# Tuning a nanobody against a DUF1653 domain-containing protein

The target is a DUF1653 domain-containing protein: MTEQEAERIATHRHYKGGLYRVIGVARHSETEERLVVYEQLWPKERSLWVRPEAMFEETLADGTPRFRKLAD

The starting nanobody, numbered sequentially like the target, is: EVQLLESGGGLVQPGGSLRLSCAASGFTLSSYAMSWVRQAPGKGPEWVSGILSFGGSTYYAASVKGRFTISRDNSKNTLYLQMNSLRAEDTAVYYCARGFSPGFPKFANPRGQGTLVTVSS

Here is the predicted structure of the unmutated complex.
């Protein structure tokens, strides 16, 4: 998909520039750890990922969010 | 504009309690991870507590775990820090901030004035 198409549905931008859509938060069936479920949109091919909630929402050392929310 | 206004600080005796408030404007507070950061006289900033946007999971620095409780009220767009069993080492100016950075405590931009908590006999 194009960047323009991805921007229309993206919820977040990764600090390296890629566009992503958060689908929700799931719980790991064995550990109950909370995982953000999100879709990679652009520039790479579309794929589905999970990441621990704290890692998804962390702020990097320079003050940049790992995933910046695009709409307020 | 984005603004964060801290209040609720004061002078308390050891073992006492205070509830801090952070009124947010210019953004929806519940859509962001939020933190409390404190700065004691002559010291660098210390991350105290955070609350995540997805599901509202809460995290605490070891020095305050079990004594402090972070929360928020979405209808008032306000973040809270309930501080119990206060100790002299909790004396600091307390600030709220957007973000979750326990390893790299940061003040907000724009930064609020903070609220002073003094714990003294």
């Amino acid at each position: 998909m194009t960047e323009q198409e991805a921007e229309r549905i993206a919820t977040h931008r990764h600090y390296k520039g890629g566009l992503y859509r958060v689908i929700g938060v799931a719980r790991h069936s064995e550990t109950e750890e909370r995982l953000v479920v999100y879709e990679q949109l652009w520039p790479k091919e579309r794929s589905l990922w999970v990441r621990p909630e704290a890692m998804f929402e962390e702020t990097l050392a320079d003050g940049t969010p790992r995933f910046r929310k695009l709409a307020d | 504009e984005v603004q964060l206004l801290e209040s609720g600080g004061g002078l308390v005796q050891p073992g006492g309690s205070l509830r801090l408030s952070c009124a947010a404007s210019g953004f929806t507070l519940s859509s962001y991870a939020m933190s409390w950061v404190r700065q004691a006289p002559g010291k660098g900033p210390e991350w105290v507590s955070g609350i995540l946007s997805f599901g509202g999971s809460t995290y605490y620095a070891a020095s305050v775990k079990g004594r402090f409780t972070i929360s928020r009220d979405n209808s008032k767009n306000t973040l809270y820090l309930q501080m119990n069993s206060l100790r002299a080492e909790d004396t600091a100016v307390y600030y709220c901030a957007r973000g979750f950075s326990p390893g790299f405590p940061k003040f907000a931009n724009p930064r609020g004035q903070g609220t002073l908590v003094t714990v003294s006999s």

Every structure and binding outcome here comes from prediction, and none has been measured.

## CDR1 and the center of CDR3

The first variant, F27H, leaves predicted affinity about the same. Neither phenylalanine nor histidine at this CDR1 position keeps a steady contact with the target, which probably explains the indifference. The starting sequence remains the working design.

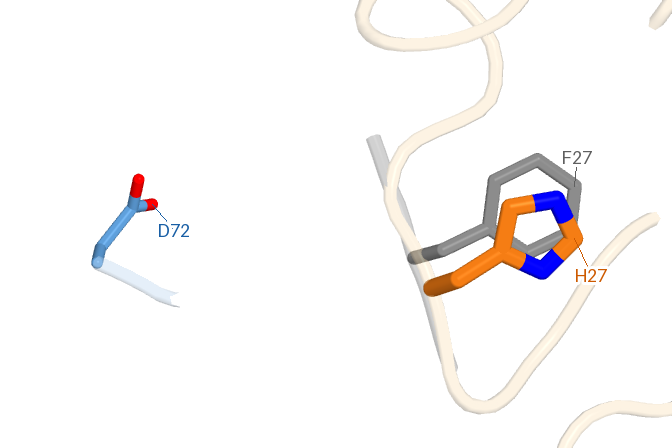
F27H near target Asp72, with the old side chain in gray, the new one in orange and the target in blue. Dashes in these pictures mark polar contacts in a single prediction; some don't hold up in repeat predictions, and the text doesn't count them.

F100G, in CDR3, gives a far poorer predicted binder. Binder Phe100 rests against target Ala54 and Glu58 while its backbone hydrogen-bonds with target Thr59. With glycine, the nanobody cannot be placed reliably on the target. Removing the ring probably costs packing and loosens the backbone that makes those bonds.

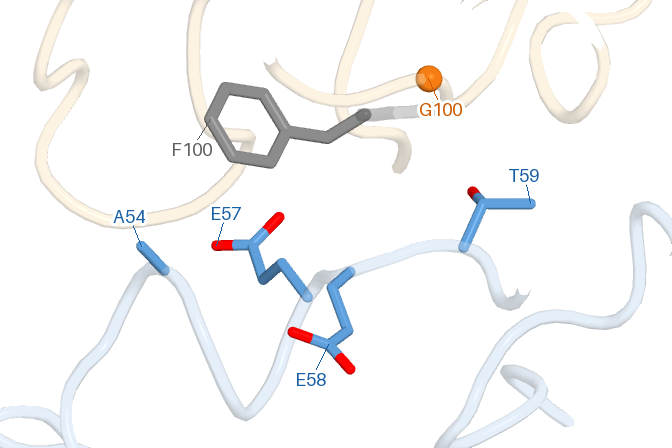
F100G laid onto the earlier design's pose, with target Ala54, Glu57, Glu58 and Thr59.

## CDR2 and the target's valines

With F54I, predicted affinity increases. Like the phenylalanine, Ile54 in CDR2 touches target Val22, Val25, Val36, Phe56 and Glu57 and makes a backbone hydrogen bond to Glu57, but it no longer reaches Glu53. Binder Tyr59 now hydrogen-bonds to that glutamate and touches target Ala54, while binder Ala33 and Leu52 lose their packing against Glu57 and Ala54, respectively.

The compact, branched side chain may fit this hydrophobic patch better and let the loop settle differently. F54I joins the working design.

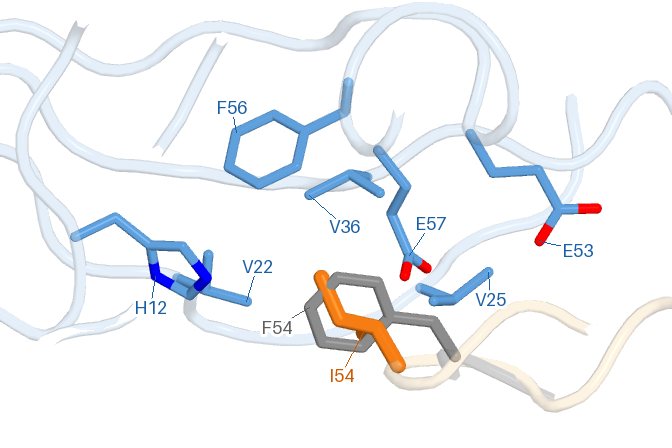
F54I among target Val22, Val25, Val36, Glu53, Phe56 and Glu57.

## Around the target's helix and the following loop

F100H is predicted to destabilize the complex. Histidine keeps the backbone-to-backbone hydrogen bond with target Thr59 but loses the packing against Ala54 and Glu58. Binder Tyr59 also lets go of target Glu53 and Ala54, although binder Leu52 regains Ala54. A smaller, more polar ring seems a poor substitute, and Phe100 stays.

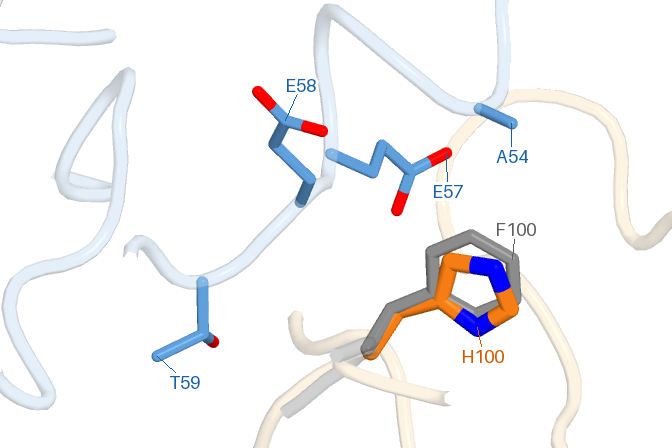
F100H beside target Ala54, Glu57, Glu58 and Thr59.

Back in CDR2, S53R is expected to be a much weaker binder. Ser53 hydrogen-bonds to target Glu57 through both backbone and side chain, whereas the arginine variant has no dependable bound structure. A positive charge beside a glutamate sounds attractive, but arginine is probably too long to reproduce serine's close-range bonds.

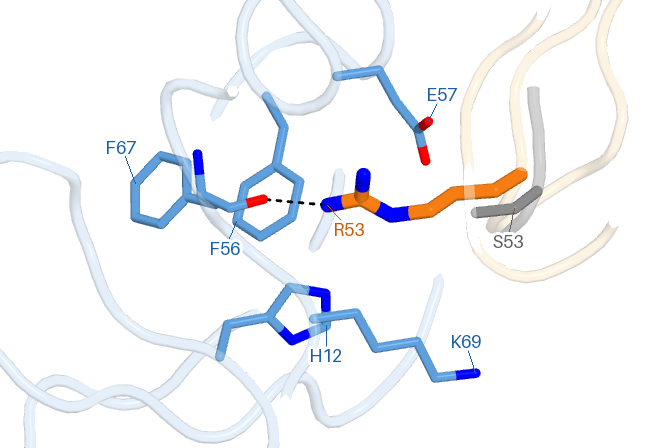
S53R with target His12, Phe56, Glu57, Phe67 and Lys69.

S31T/L52A changes CDR1 and CDR2 together, and predicted affinity decreases sharply. Thr31 only grazes target Lys69, against which serine rests. Ala52 keeps leucine's contact with target Glu57 but loses Glu53, and binder Ile54 trades its packing against target Val25, Val36 and Glu57 for His12. Leu52 may help position the loop, though the effects of the two mutations cannot be separated. Neither is kept.

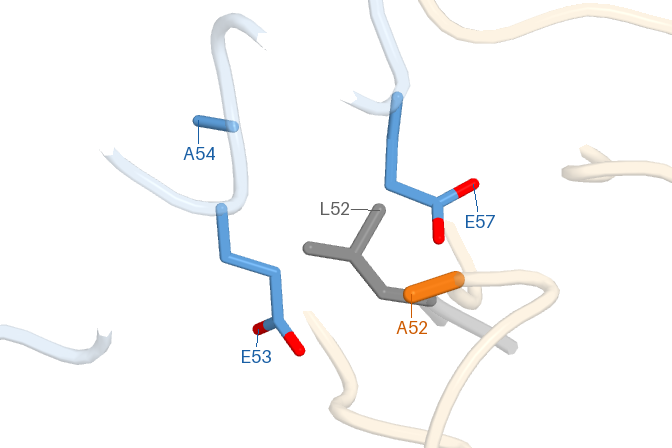
L52A facing target Glu53, Ala54 and Glu57.

F100L produces a far poorer predicted binder. In place of Phe100's contacts with target Ala54, Glu58 and Thr59, there is no trustworthy interface to inspect. Hydrophobicity alone appears insufficient here, and the broad, flat face of the phenyl ring may be what matters.

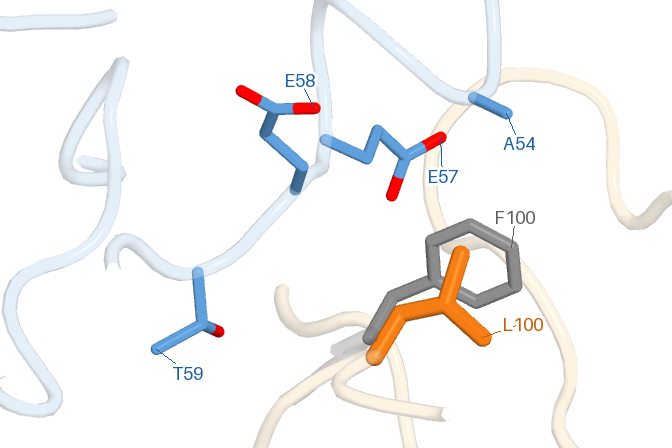
F100L next to target Ala54, Glu57, Glu58 and Thr59.

Farther along CDR3, F104M makes essentially no difference to predicted affinity. Methionine lies against target Ala61 just as phenylalanine does, suggesting that this contact needs only a nonpolar surface. The working design keeps Phe104.

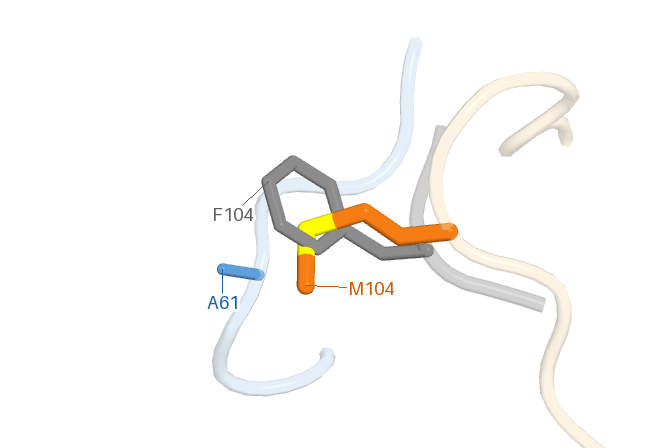
F104M beside target Ala61.

The pair L52F/G99E is predicted to destabilize the complex severely. In the working design, Leu52 meets target Glu53 and Glu57, and Gly99 in CDR3 just brushes target Thr59. The variant has no convincing bound arrangement. Added bulk or a new negative charge near an acidic surface could be responsible, but this pair alone cannot tell us which.

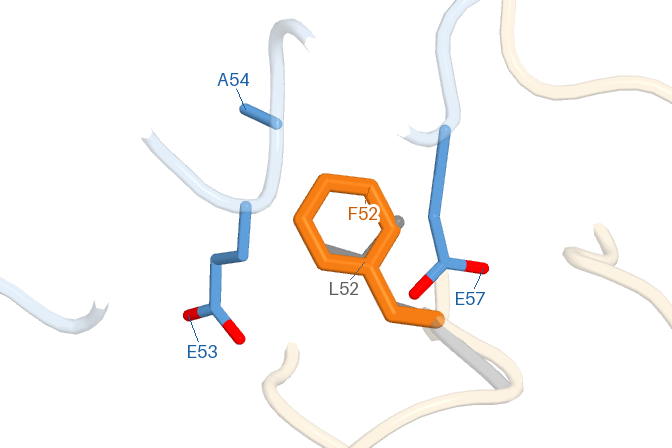
L52F laid onto the earlier design's pose, with target Glu53, Ala54 and Glu57.

## CDR2 and the target's strands

G55Y is a better predicted binder. Gly55 makes only glancing contact with target Val25, Arg34 and Glu57, while tyrosine settles against Val25 and Arg34. An aromatic ring can cover a valine and lie along an arginine, so it plausibly extends the patch that binder Ile54 occupies. The working design now carries F54I/G55Y.

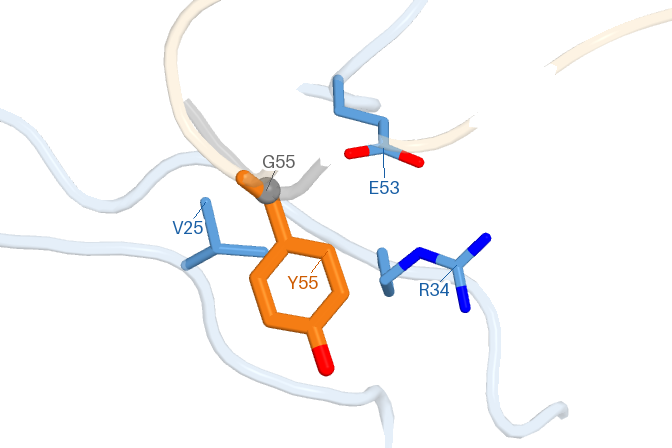
G55Y with target Val25, Arg34 and Glu53.

## Polar contacts and the hydrophobic patch

Predicted affinity decreases steeply with A33N/K106T. In CDR1, Asn33 gains a hydrogen bond to target Glu57, which alanine scarcely reaches. In CDR3, Thr106 leans on target Ala61, where lysine hydrogen-bonds to the backbone. Meanwhile, binder Ser53 loses its bonds to Glu57, and Ile54 loses target Val22. Asparagine may be competing with Ser53 for the glutamate, though either mutation could contribute. Both are dropped.

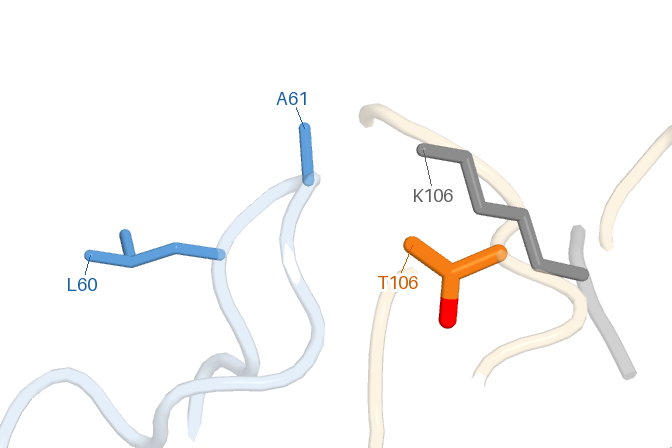
K106T near target Leu60 and Ala61.

S31R is expected to be a weaker binder. Serine sits against target Lys69, and arginine brings its own positive charge close to that lysine. It also hydrogen-bonds to the backbone of target Leu70, but repulsion probably outweighs this gain. Ser31 stays.

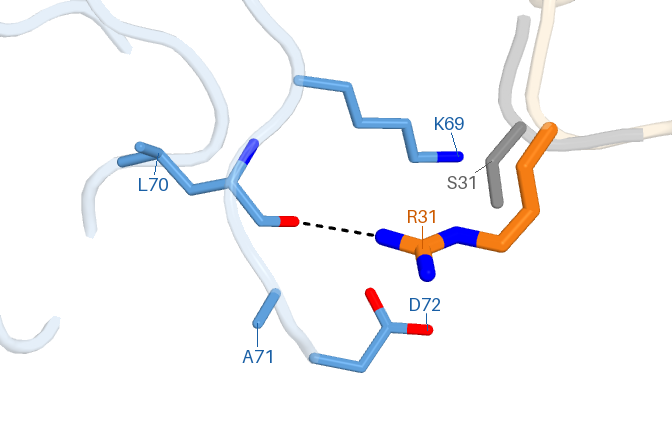
S31R alongside target Lys69, Leu70, Ala71 and Asp72.

With I54M, the nanobody becomes a far poorer predicted binder. Methionine retains the contacts with target Val36, Phe56 and Glu57, including the backbone hydrogen bond, but loses Val22 and Val25. Binder Tyr59 also loses its bond to target Glu53. A flexible, unbranched chain seems to cover the valines less well, so Ile54 remains.

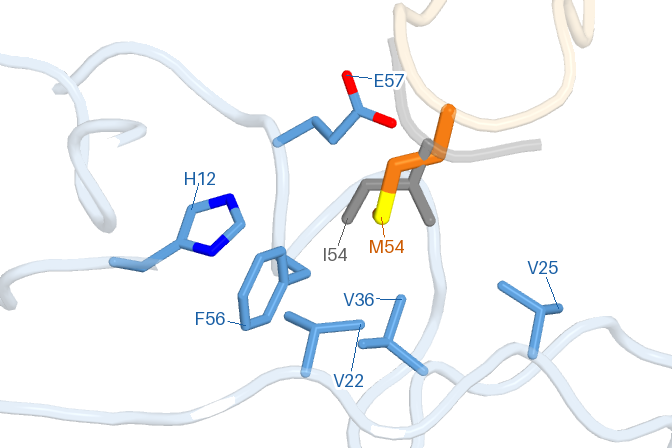
I54M among target Val22, Val25, Val36, Phe56 and Glu57.

## CDR3 along the target's loop

F107A/A108L is predicted to stabilize the complex. Neither original residue holds a steady contact, but Ala107 now meets target Ala61 and Leu108 meets target Thr59. Binder Ser101 also gains packing against Thr59 and a hydrogen bond to its backbone.

Moving the bulk along by one position may let CDR3 lie closer to the target's loop, although neither mutation can take the credit alone. Both enter the working design.

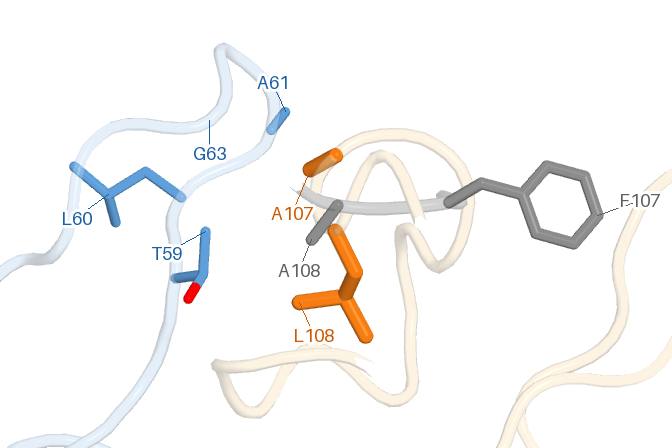
F107A/A108L with the old binder laid onto the new pose, beside target Thr59, Leu60, Ala61 and Gly63.

For F100K/S101Y, predicted affinity decreases greatly. Both original residues hydrogen-bond with target Thr59, and Phe100 also covers Ala54 and Glu58. The variant's placement is too uncertain to assign new contacts. The result fits the other replacements of Phe100, but a bulky tyrosine at 101 could also hurt, and neither mutation is kept.

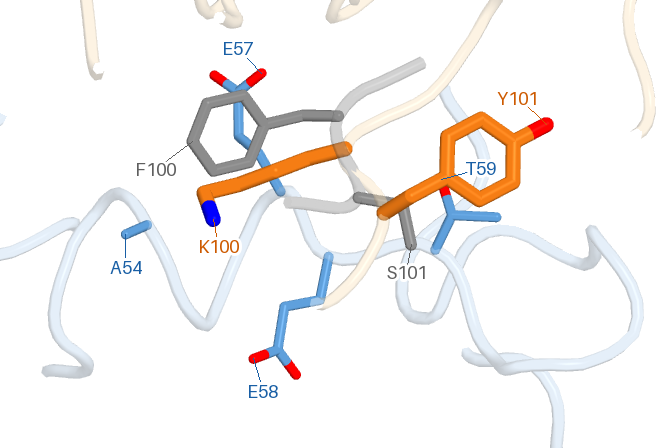
F100K/S101Y near target Ala54, Glu57, Glu58 and Thr59.

## CDR1, CDR2 and the face of the helix

Y32W/L52H is expected to be a much weaker binder. Trp32 reaches target Pro65, whereas tyrosine has no steady partner, and His52 adds target Ala54 to leucine's contacts with Glu53 and Glu57. Elsewhere, binder Ile54 loses target Val25, Tyr59 loses its bond to Glu53, and Phe100 loses Glu58. One or both larger residues may push the loops out of position, and the pair is set aside.

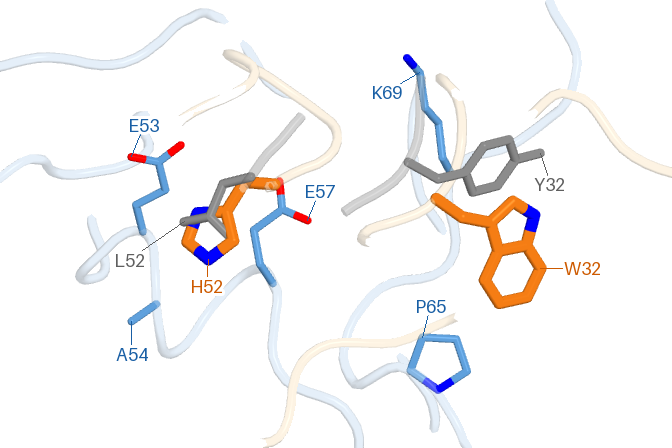
Y32W/L52H with target Glu53, Ala54, Glu57, Pro65 and Lys69.

L52F on its own is predicted to destabilize the complex markedly. Phe52 likewise adds target Ala54 to leucine's contacts, and binder Ala33 gains Glu57. However, binder Ile54 and Phe100 lose their packing against target Glu57 and Glu58, respectively, and Ser101 loses its bond to the Thr59 backbone. A ring here may act as a wedge, and it is harmful even without G99E. Leu52 stays.

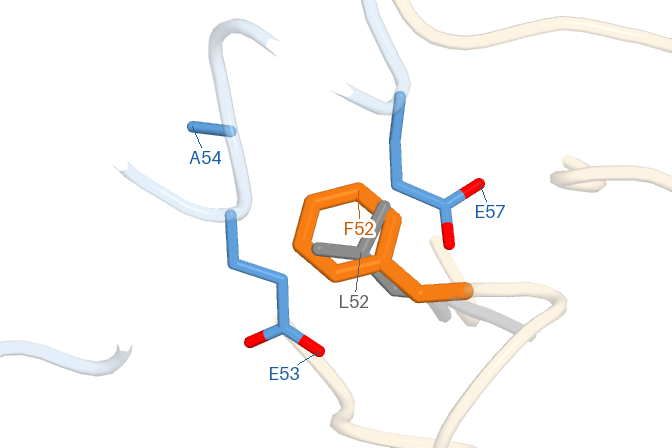
L52F against target Glu53, Ala54 and Glu57.

## What this target wants from a binder

The best design of the series carries F54I/G55Y/F107A/A108L. It is a far better predicted binder than the start, and its interface is modelled with confidence.

Its sequence is: EVQLLESGGGLVQPGGSLRLSCAASGFTLSSYAMSWVRQAPGKGPEWVSGILSIYGSTYYAASVKGRFTISRDNSKNTLYLQMNSLRAEDTAVYYCARGFSPGFPKALNPRGQGTLVTVSS

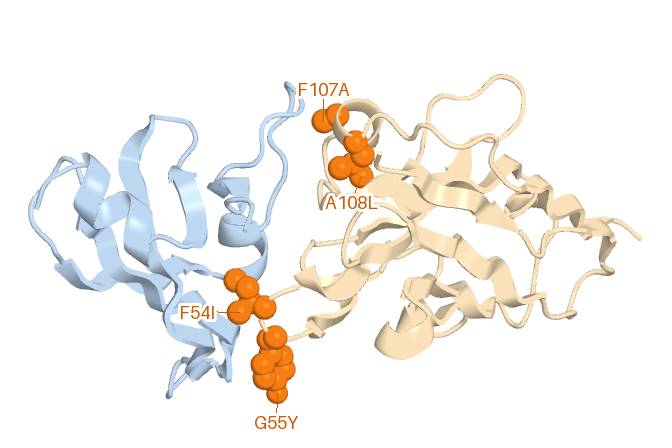
The whole final complex, with the target in pale blue, the binder in pale orange and side chains that differ from the start as orange spheres.

In CDR2, the predictions favor a branched isoleucine at 54 on the target's valine patch and a tyrosine at 55 over target Val25 and Arg34. The helix glutamates are met by neutral hydroxyl groups, with binder Ser53 bonding to Glu57 and binder Ser57 and Tyr59 to Glu53. A medium-sized leucine at 52 rests against both glutamates.

In CDR3, they favor phenylalanine at 100, with its ring against target Ala54 and Glu58 and its backbone paired with Thr59. Binder Ser101, a small residue at 107 and leucine at 108 together follow the target's loop, while position 104 accepts either phenylalanine or methionine.

The predictions argue against replacing Phe100, placing a ring at 52 or methionine at 54, and introducing arginine at 53 or at 31 beside target Lys69. They also disfavor new contacts that come at the expense of the hold on the target's valines, Glu57 and Thr59.